Reshaping a minibinder against an archaeal Nmd3 domain

The binder covered a patch of the target where a helix lies beside an exposed strand and its adjoining loop, a surface of mostly acidic side chains with a few nonpolar ones among them. The target was an Nmd3 N-terminal domain-containing protein from Archaeoglobus, and the binder was an 82-residue minibinder.

Target sequence: MKANSVKHPAIIQLRGEVGDRVEEVLKIVEKTCSDFEVENDDGVNIYVSDVNEARKVISKIKRVARVSVKMSTKYAGLRRGRVRTLFVYCVRFGYDN

Starting binder: NARKVKENPLKILVRKLKEAQRLEKETGEKGRIVFRPPKYPYVDEKGEERVRKDLEIYDDKGRLIEHYYYELLLEEEEAEEQ

Predicted complex (target, then binder):
């Protein structure tokens, strides 16, 4: 039975000097997340079905790359009297210097 | 219908993303790609353990336009993770 849920409540945005690291990140996502979708919209957006899984992905990314992470929220509408919120994690890849 | 391939779908996904980025710069068109996580190991009708990985690609209207799958023996997948 389906509960009241947002299908993909978390979005991981890959920005900056991502380059060939996109494959490394997607391997992390594949191993960490039970379900995900990927799109390109002025950068790579990865939609995941569990906010905790998204946070684990970001933690693992930090182990292999120097990044800055900015979290924000977006209003995703109202369903059955509940405010639906999307969690957006902008992961910006940069230089060591 | 799913099309069996000899290449790990994750590599295909990376290639498709690079193509989508190039197309977006040229035309402004966007693509949506869905990657299903690998299925857990299963036993085929011959008793061999296998793993299946799928890649589904949808257009911007939500229609499925490409569907690939990659199937290998479990022991082969463990070797590929190197």
């Amino acid at each position: 039975m389906k509960a009241n849920s947002v299908k993909h409540p978390a979005i991981i945005q890959l920005r900056g000097e991502v380059g060939d690291r996109v494959e490394e990140v997607l391997k992390i996502v594949e191993k960490t997340c039970s379900d995900f979708e990927v799109e390109n919209d002025d950068g790579v957006n990865i939609y995941v079905s569990d906010v905790n899984e998204a946070r684990k992905v970001i933690s693992k990314i930090k182990r292999v790359a120097r990044v800055s992470v900015k979290m924000s929220t977006k209003y995703a509408g109202l369903r059955r009297g509940r405010v639906r919120t999307l969690f957006v994690y902008c992961v910006r890849f940069g230089y060591d210097n | 219908n799913a099309r069996k391939v000899k290449e790990n779908p994750l590599k295909i996904l990376v290639r498709k993303l690079k193509e989508a980025q190039r197309l977006e710069k040229e035309t402004g068109e966007k693509g949506r790609i869905v990657f299903r996580p690998p299925k857990y190991p299963y036993v085929d009708e011959k008793g061999e353990e296998r793993v299946r990985k799928d890649l589904e690609i949808y257009d911007d209207k939500g229609r499925l336009i490409e569907h690939y799958y990659y199937e290998l023996l479990l022991e082969e997948e463990e070797a590929e993770e190197q």

All structures and outcomes here were computed, and no affinity was measured. Every change was made in the binder, and each mutant was compared with the parent sequence, meaning the best design up to that point.

The first mutant, L13Y, altered a leucine in the binder's first helix that rested on target L26. From what the model said, it likely diminished binding, and it was dropped. The tyrosine reached target L26 and V38, but binder L17 lost V38 and binder E24 lost its hydrogen bond to target N40. The larger ring may have displaced its neighbors.

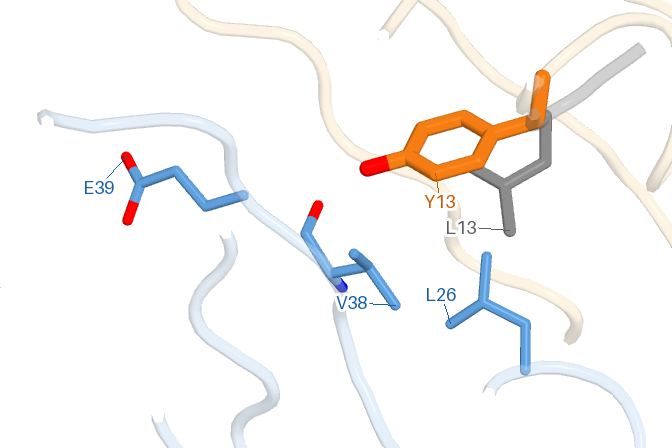
L13Y is shown near target L26, V38 and E39, with the old side chain gray, the new one orange and target residues blue. Throughout, dashed lines are the polar contacts of just the one model drawn; only those that persist from model to model count as bonds in the text.

Next came L10F, L13R, L17M and Q21N. The leucines had covered target L26, K27 and V38, while the glutamine grazed N40 and V44. As modeled, the set appeared to impair binding severely and was discarded. The binder could not be placed reliably. Putting arginine's charge against a nonpolar patch was a plausible cause, though it was not tested alone.

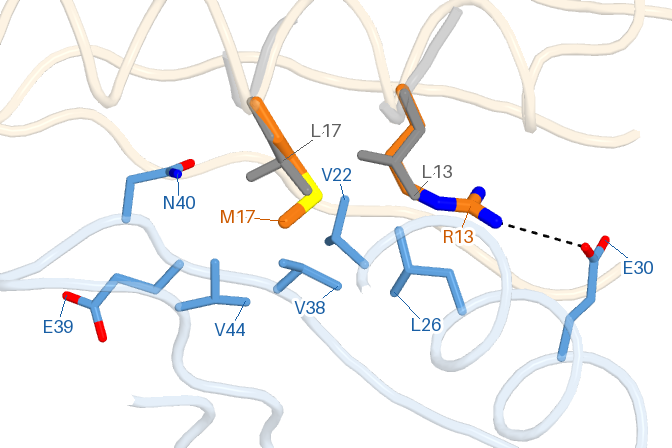
L17M and L13R are shown with target V22, L26, V38 and V44.

L10W and E24R replaced a leucine lying against target L26 and K27, and a glutamate hydrogen-bonded to target N40 and the D42 backbone. The predicted verdict was greatly reduced binding, so neither was kept. The arginine formed salt bridges with target D41 and D42, while the tryptophan met E23 and K27 but left L26. The new charge pairs perhaps could not repay the lost nonpolar contact.

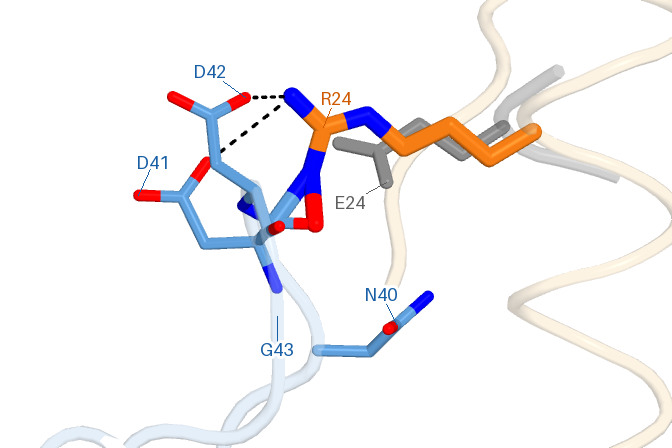
E24R is shown beside target N40, D41, D42 and G43.

L17I changed the branching of a side chain that leaned on target V38. Compared with the parent sequence, it was predicted to preserve affinity, and leucine stayed. Isoleucine still met V38, so the two similar side chains probably did the same job.

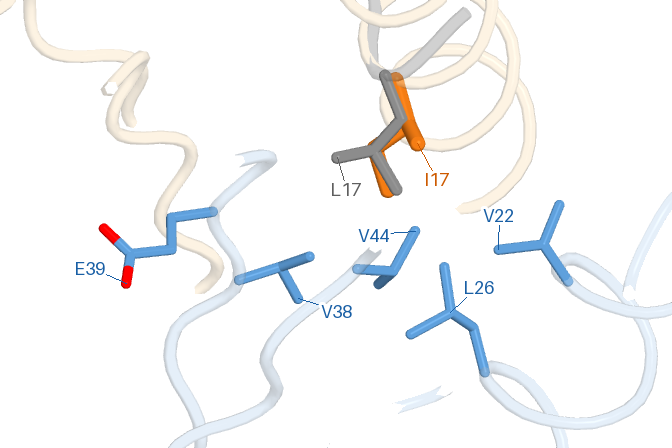
L17I is shown among target V22, L26, V38 and V44.

P37L replaced a proline in the binder's first strand that only brushed target D35. According to the model, it likely enhanced binding, and it entered the parent sequence. The leucine settled on target F36, and binder I33 gained a backbone hydrogen bond with target N40, although some first-helix contacts were lost. Proline lacks an amide hydrogen and fits strands poorly, so its removal may have helped the binder's strand pair with the target's.

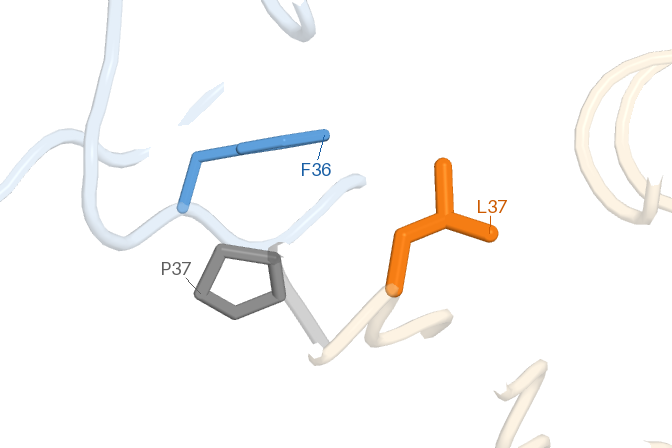
P37L is shown at target F36, with the old binder laid onto the new pose.

E24N, V34Y, R36K and K53H followed. Binder E24 sat near the like charge of target D42, and V34 lay over target E37 and E39. The arginine formed salt bridges with target D35 and E37, and the lysine with E30. The modeled combination appeared to leave binding unaffected and was not adopted. The D35 and E30 bridges disappeared, but so did the repulsion at D42, so losses and gains may have canceled.

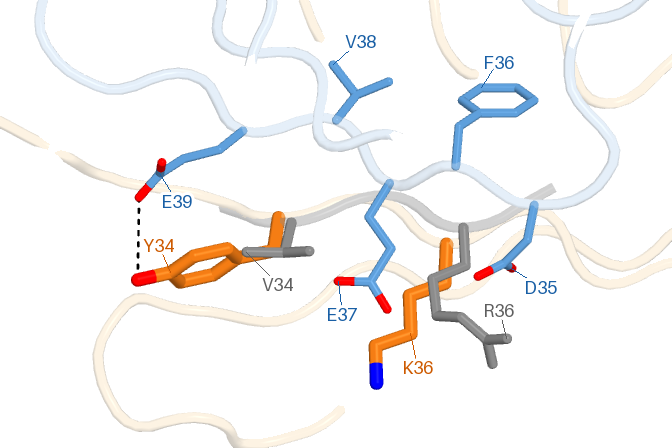
V34Y and R36K are shown along target residues D35 to E39.

E24F and R36Q revisited the glutamate near target D42 and the arginine bridging target D35 and E37. The computed verdict was reduced binding, and the parent sequence stood. The phenylalanine touched D42, the glutamine made no salt bridges, and the binder shifted, losing its backbone bond with target N40. Removing a positive charge from beside this acidic strand may have contributed.

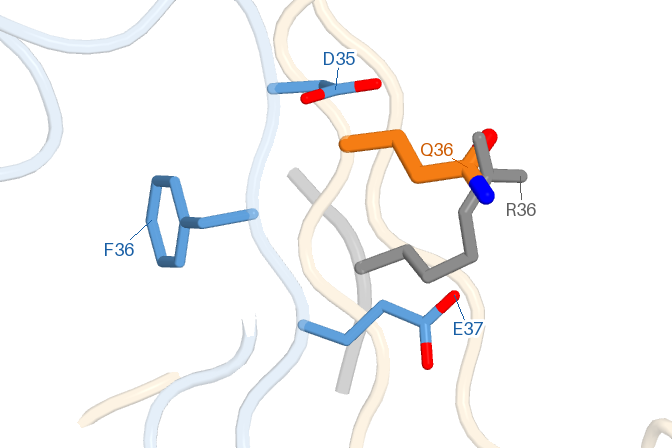
R36Q is shown opposite target D35, F36 and E37.

Another mutant combined K11P, L13F, L17Y and G31D. The lysine had paired with target E23, binder L13 had skimmed target L26 and V38, binder L17 had rested on target N40 and V44, and the glycine had grazed N40. Relative to the parent sequence, the set was predicted to reduce affinity and was rejected. Both rings found contacts, but the binder moved and the E23 salt bridge vanished. A helix-disrupting proline, crowding and added negative charge were all possible causes.

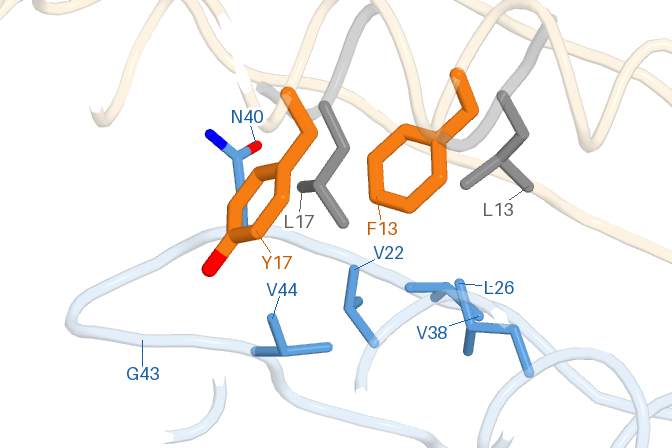
L17Y and L13F are shown with target V22, L26, V38, N40 and V44.

I33L and V34I altered neighboring strand residues, the first backbone-bonded to target N40 and the second lying across target E37 and E39. The model indicated that the pair likely enhanced binding, and both were carried forward. Binder L33 and G31 gained backbone hydrogen bonds to N40, while the new isoleucine kept only E37. The strand may have seated better, though neither change could be credited alone.

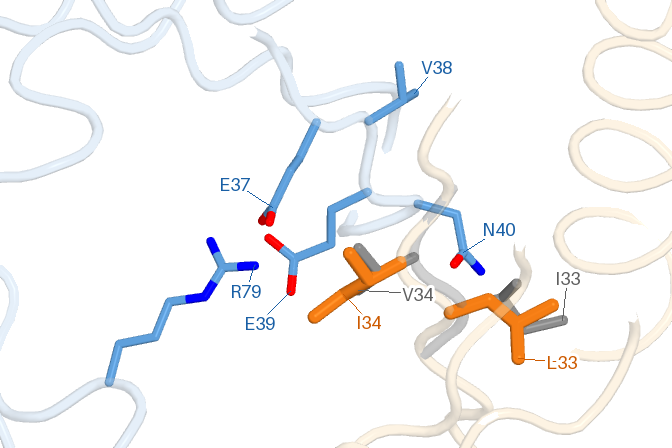
I33L and V34I are shown along target E37, V38, E39 and N40.

L13R, R32K, L33D and F35L came together. In that order, the old residues had lightly touched target L26 and V38, formed a salt bridge with D41, bonded to N40, and held V38 through both backbone and ring. In the model, this mutant appeared to impair binding drastically, and it was abandoned. No dependable complex emerged. Replacing leucines with charged residues might have disturbed the interface or the binder's own fold.

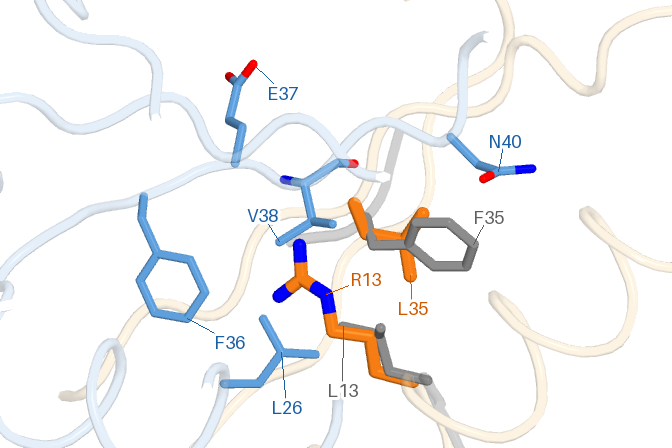
F35L and L13R are shown near target L26, F36 and V38.

L10I and F35M changed the leucine against target L26 and K27 and the phenylalanine over target V38. The verdict from prediction was reduced binding, and both were left behind. The isoleucine kept those helix contacts and added target E30, whereas the methionine retained only the backbone bond to V38. Losing the ring's contact was a reasonable, unproven explanation.

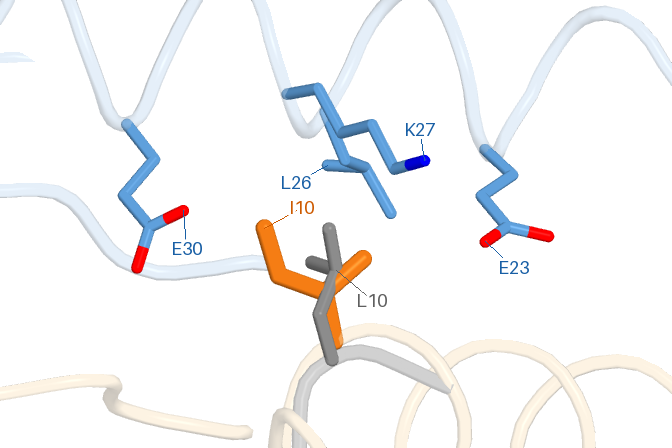
L10I is shown against target E23, L26, K27 and E30.

V14I enlarged a helix residue that touched target E23. Against the parent sequence, it was predicted to reduce affinity, so valine remained. Isoleucine still touched E23, and although binder R36 came near the like charge of target K7, the contacts did not clearly explain the result.

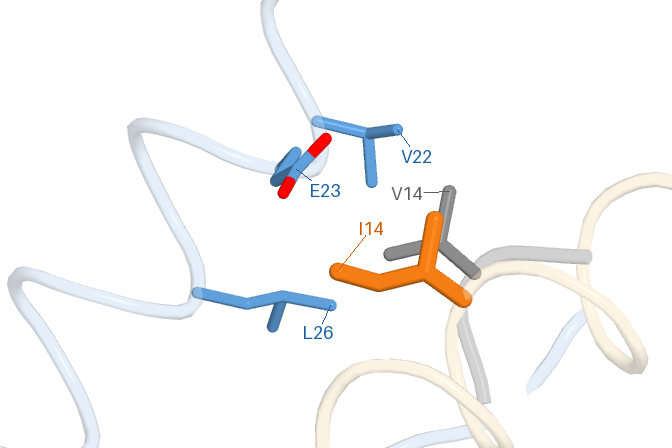
V14I is shown beside target V22, E23 and L26.

K18R and Q21M replaced a lysine paired with target D20 and a glutamine bonded to the backbone of target G43. Going by the model, they likely had no effect on binding, and the parent sequence was retained. The arginine met target V22 and the G19 backbone, and the methionine lay against G43 and V44. Old and new contacts seemed to be of similar worth.

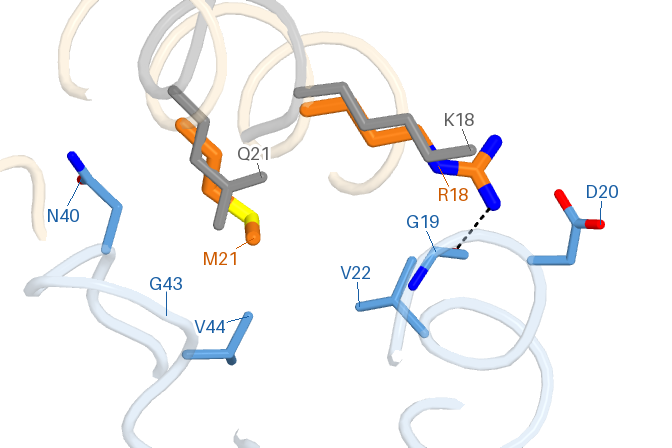
K18R and Q21M are shown with target G19, D20, V22, G43 and V44.

Q21M then returned alongside G31H, P38I and E81L. The glutamine had bonded to target G43, the glycine and glutamate backbones had bonded to target N40 and K31 respectively, and the proline had no lasting partner. This modeled set appeared to enhance binding and became the parent sequence. The methionine met target V44, the isoleucine D35, and the leucine E30 and K31, while the histidine kept the N40 bond. Removing another strand proline, or a negative charge near target E30, could have helped, but the contributions were not separated.

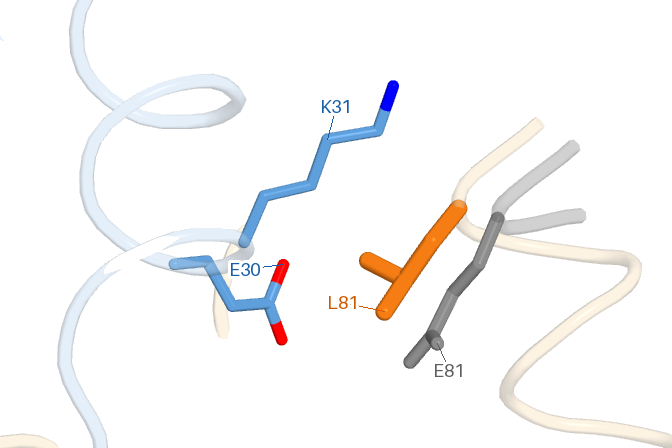
E81L is shown next to target E30 and K31.

V14H and L37Y altered the valine on target E23 and the leucine that held target F36 by side chain and backbone. The predicted verdict was unchanged binding, and neither was taken up. The histidine added target L26 and the tyrosine hydrogen-bonded to target E30, but binder L81 lost its contact with E30, suggesting an even trade.

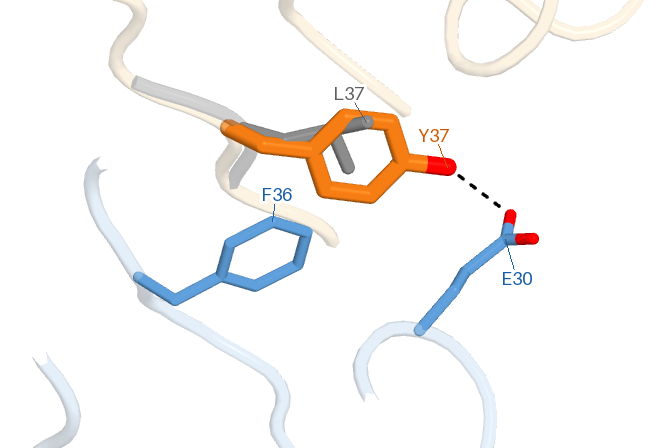
L37Y is shown with target E30 and F36.

N8H and K39N changed a loop asparagine that grazed target E30 and a strand lysine bonded to the backbones of target E30 and S34. Compared with the parent sequence, they were predicted to preserve affinity and were set aside. The histidine remained marginal, and the new asparagine kept the pairing with S34, which probably depended little on the side chain.

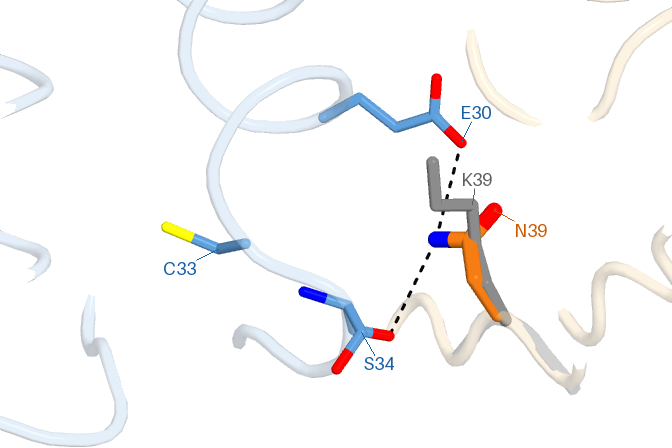
K39N is shown near target E30, C33 and S34.

L13M, M21Q, E56Y and L73S involved a leucine on target V38, a methionine on target V44, and two residues without persistent target contacts. By the model's account, they likely had no effect on binding, and none was kept. Binder M13 reached target F36 as well as V38, the glutamine regained target G43, and the other two stayed uninvolved. A flexible nonpolar chain seemed acceptable at position 13.

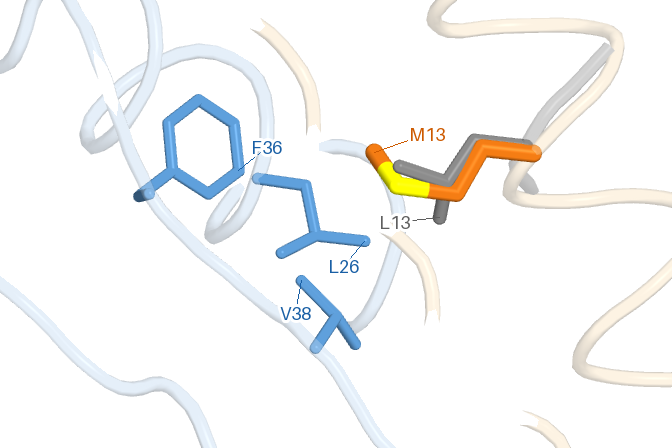
L13M is shown among target L26, F36 and V38.

M21Y put a ring in place of the methionine on target V44. When modeled, it appeared to leave binding unaffected, so methionine stayed. The tyrosine kept V44, touched target N40 and bonded to the G43 backbone. With glutamine, methionine and tyrosine faring similarly, this position looked tolerant.

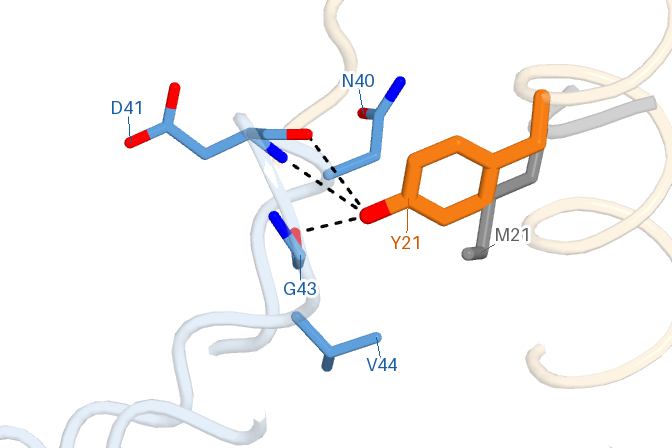
M21Y is shown beside target N40, D41, G43 and V44.

The best design overall carried Q21M, G31H, I33L, V34I, P37L, P38I and E81L, and it was predicted to bind far better than the starting binder.

Final binder: NARKVKENPLKILVRKLKEAMRLEKETGEKHRLIFRLIKYPYVDEKGEERVRKDLEIYDDKGRLIEHYYYELLLEEEEAELQ

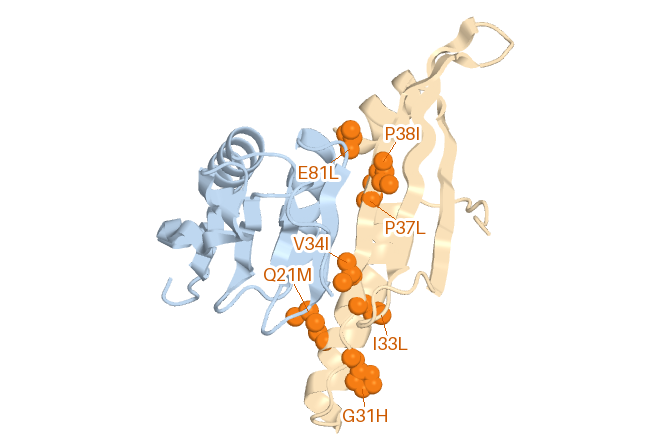
The final complex is shown with the target pale blue, the binder pale orange and the side chains that differ from the start as orange spheres.

The predictions favored a binder whose residues 31 to 39 ran along the target's exposed strand, making backbone bonds to target N40, V38, F36 and S34. Every improvement included a change in this stretch. The preferred version had no prolines, with nonpolar residues at binder positions 33, 34 and 38, phenylalanine at 35 over target V38, and leucine at 37 on target F36. On the binder's first helix, modest aliphatic side chains at 10, 13, 14 and 17 covered target E23, L26, V38 and V44. Around them, positive binder residues at 11, 32, 36 and 53 paired with target E23, D41, D35 and E30, and binder L81 lay against target E30 and K31.

The predictions disfavored tyrosine at binder position 13 and isoleucine at 14. Less certainly, because these came in combinations, they argued against charges at 13 or 33, aromatic rings at 10, proline at 11, and giving up the ring at 35 or the positive charge at 36. Extra side-chain contacts alone often brought no predicted gain.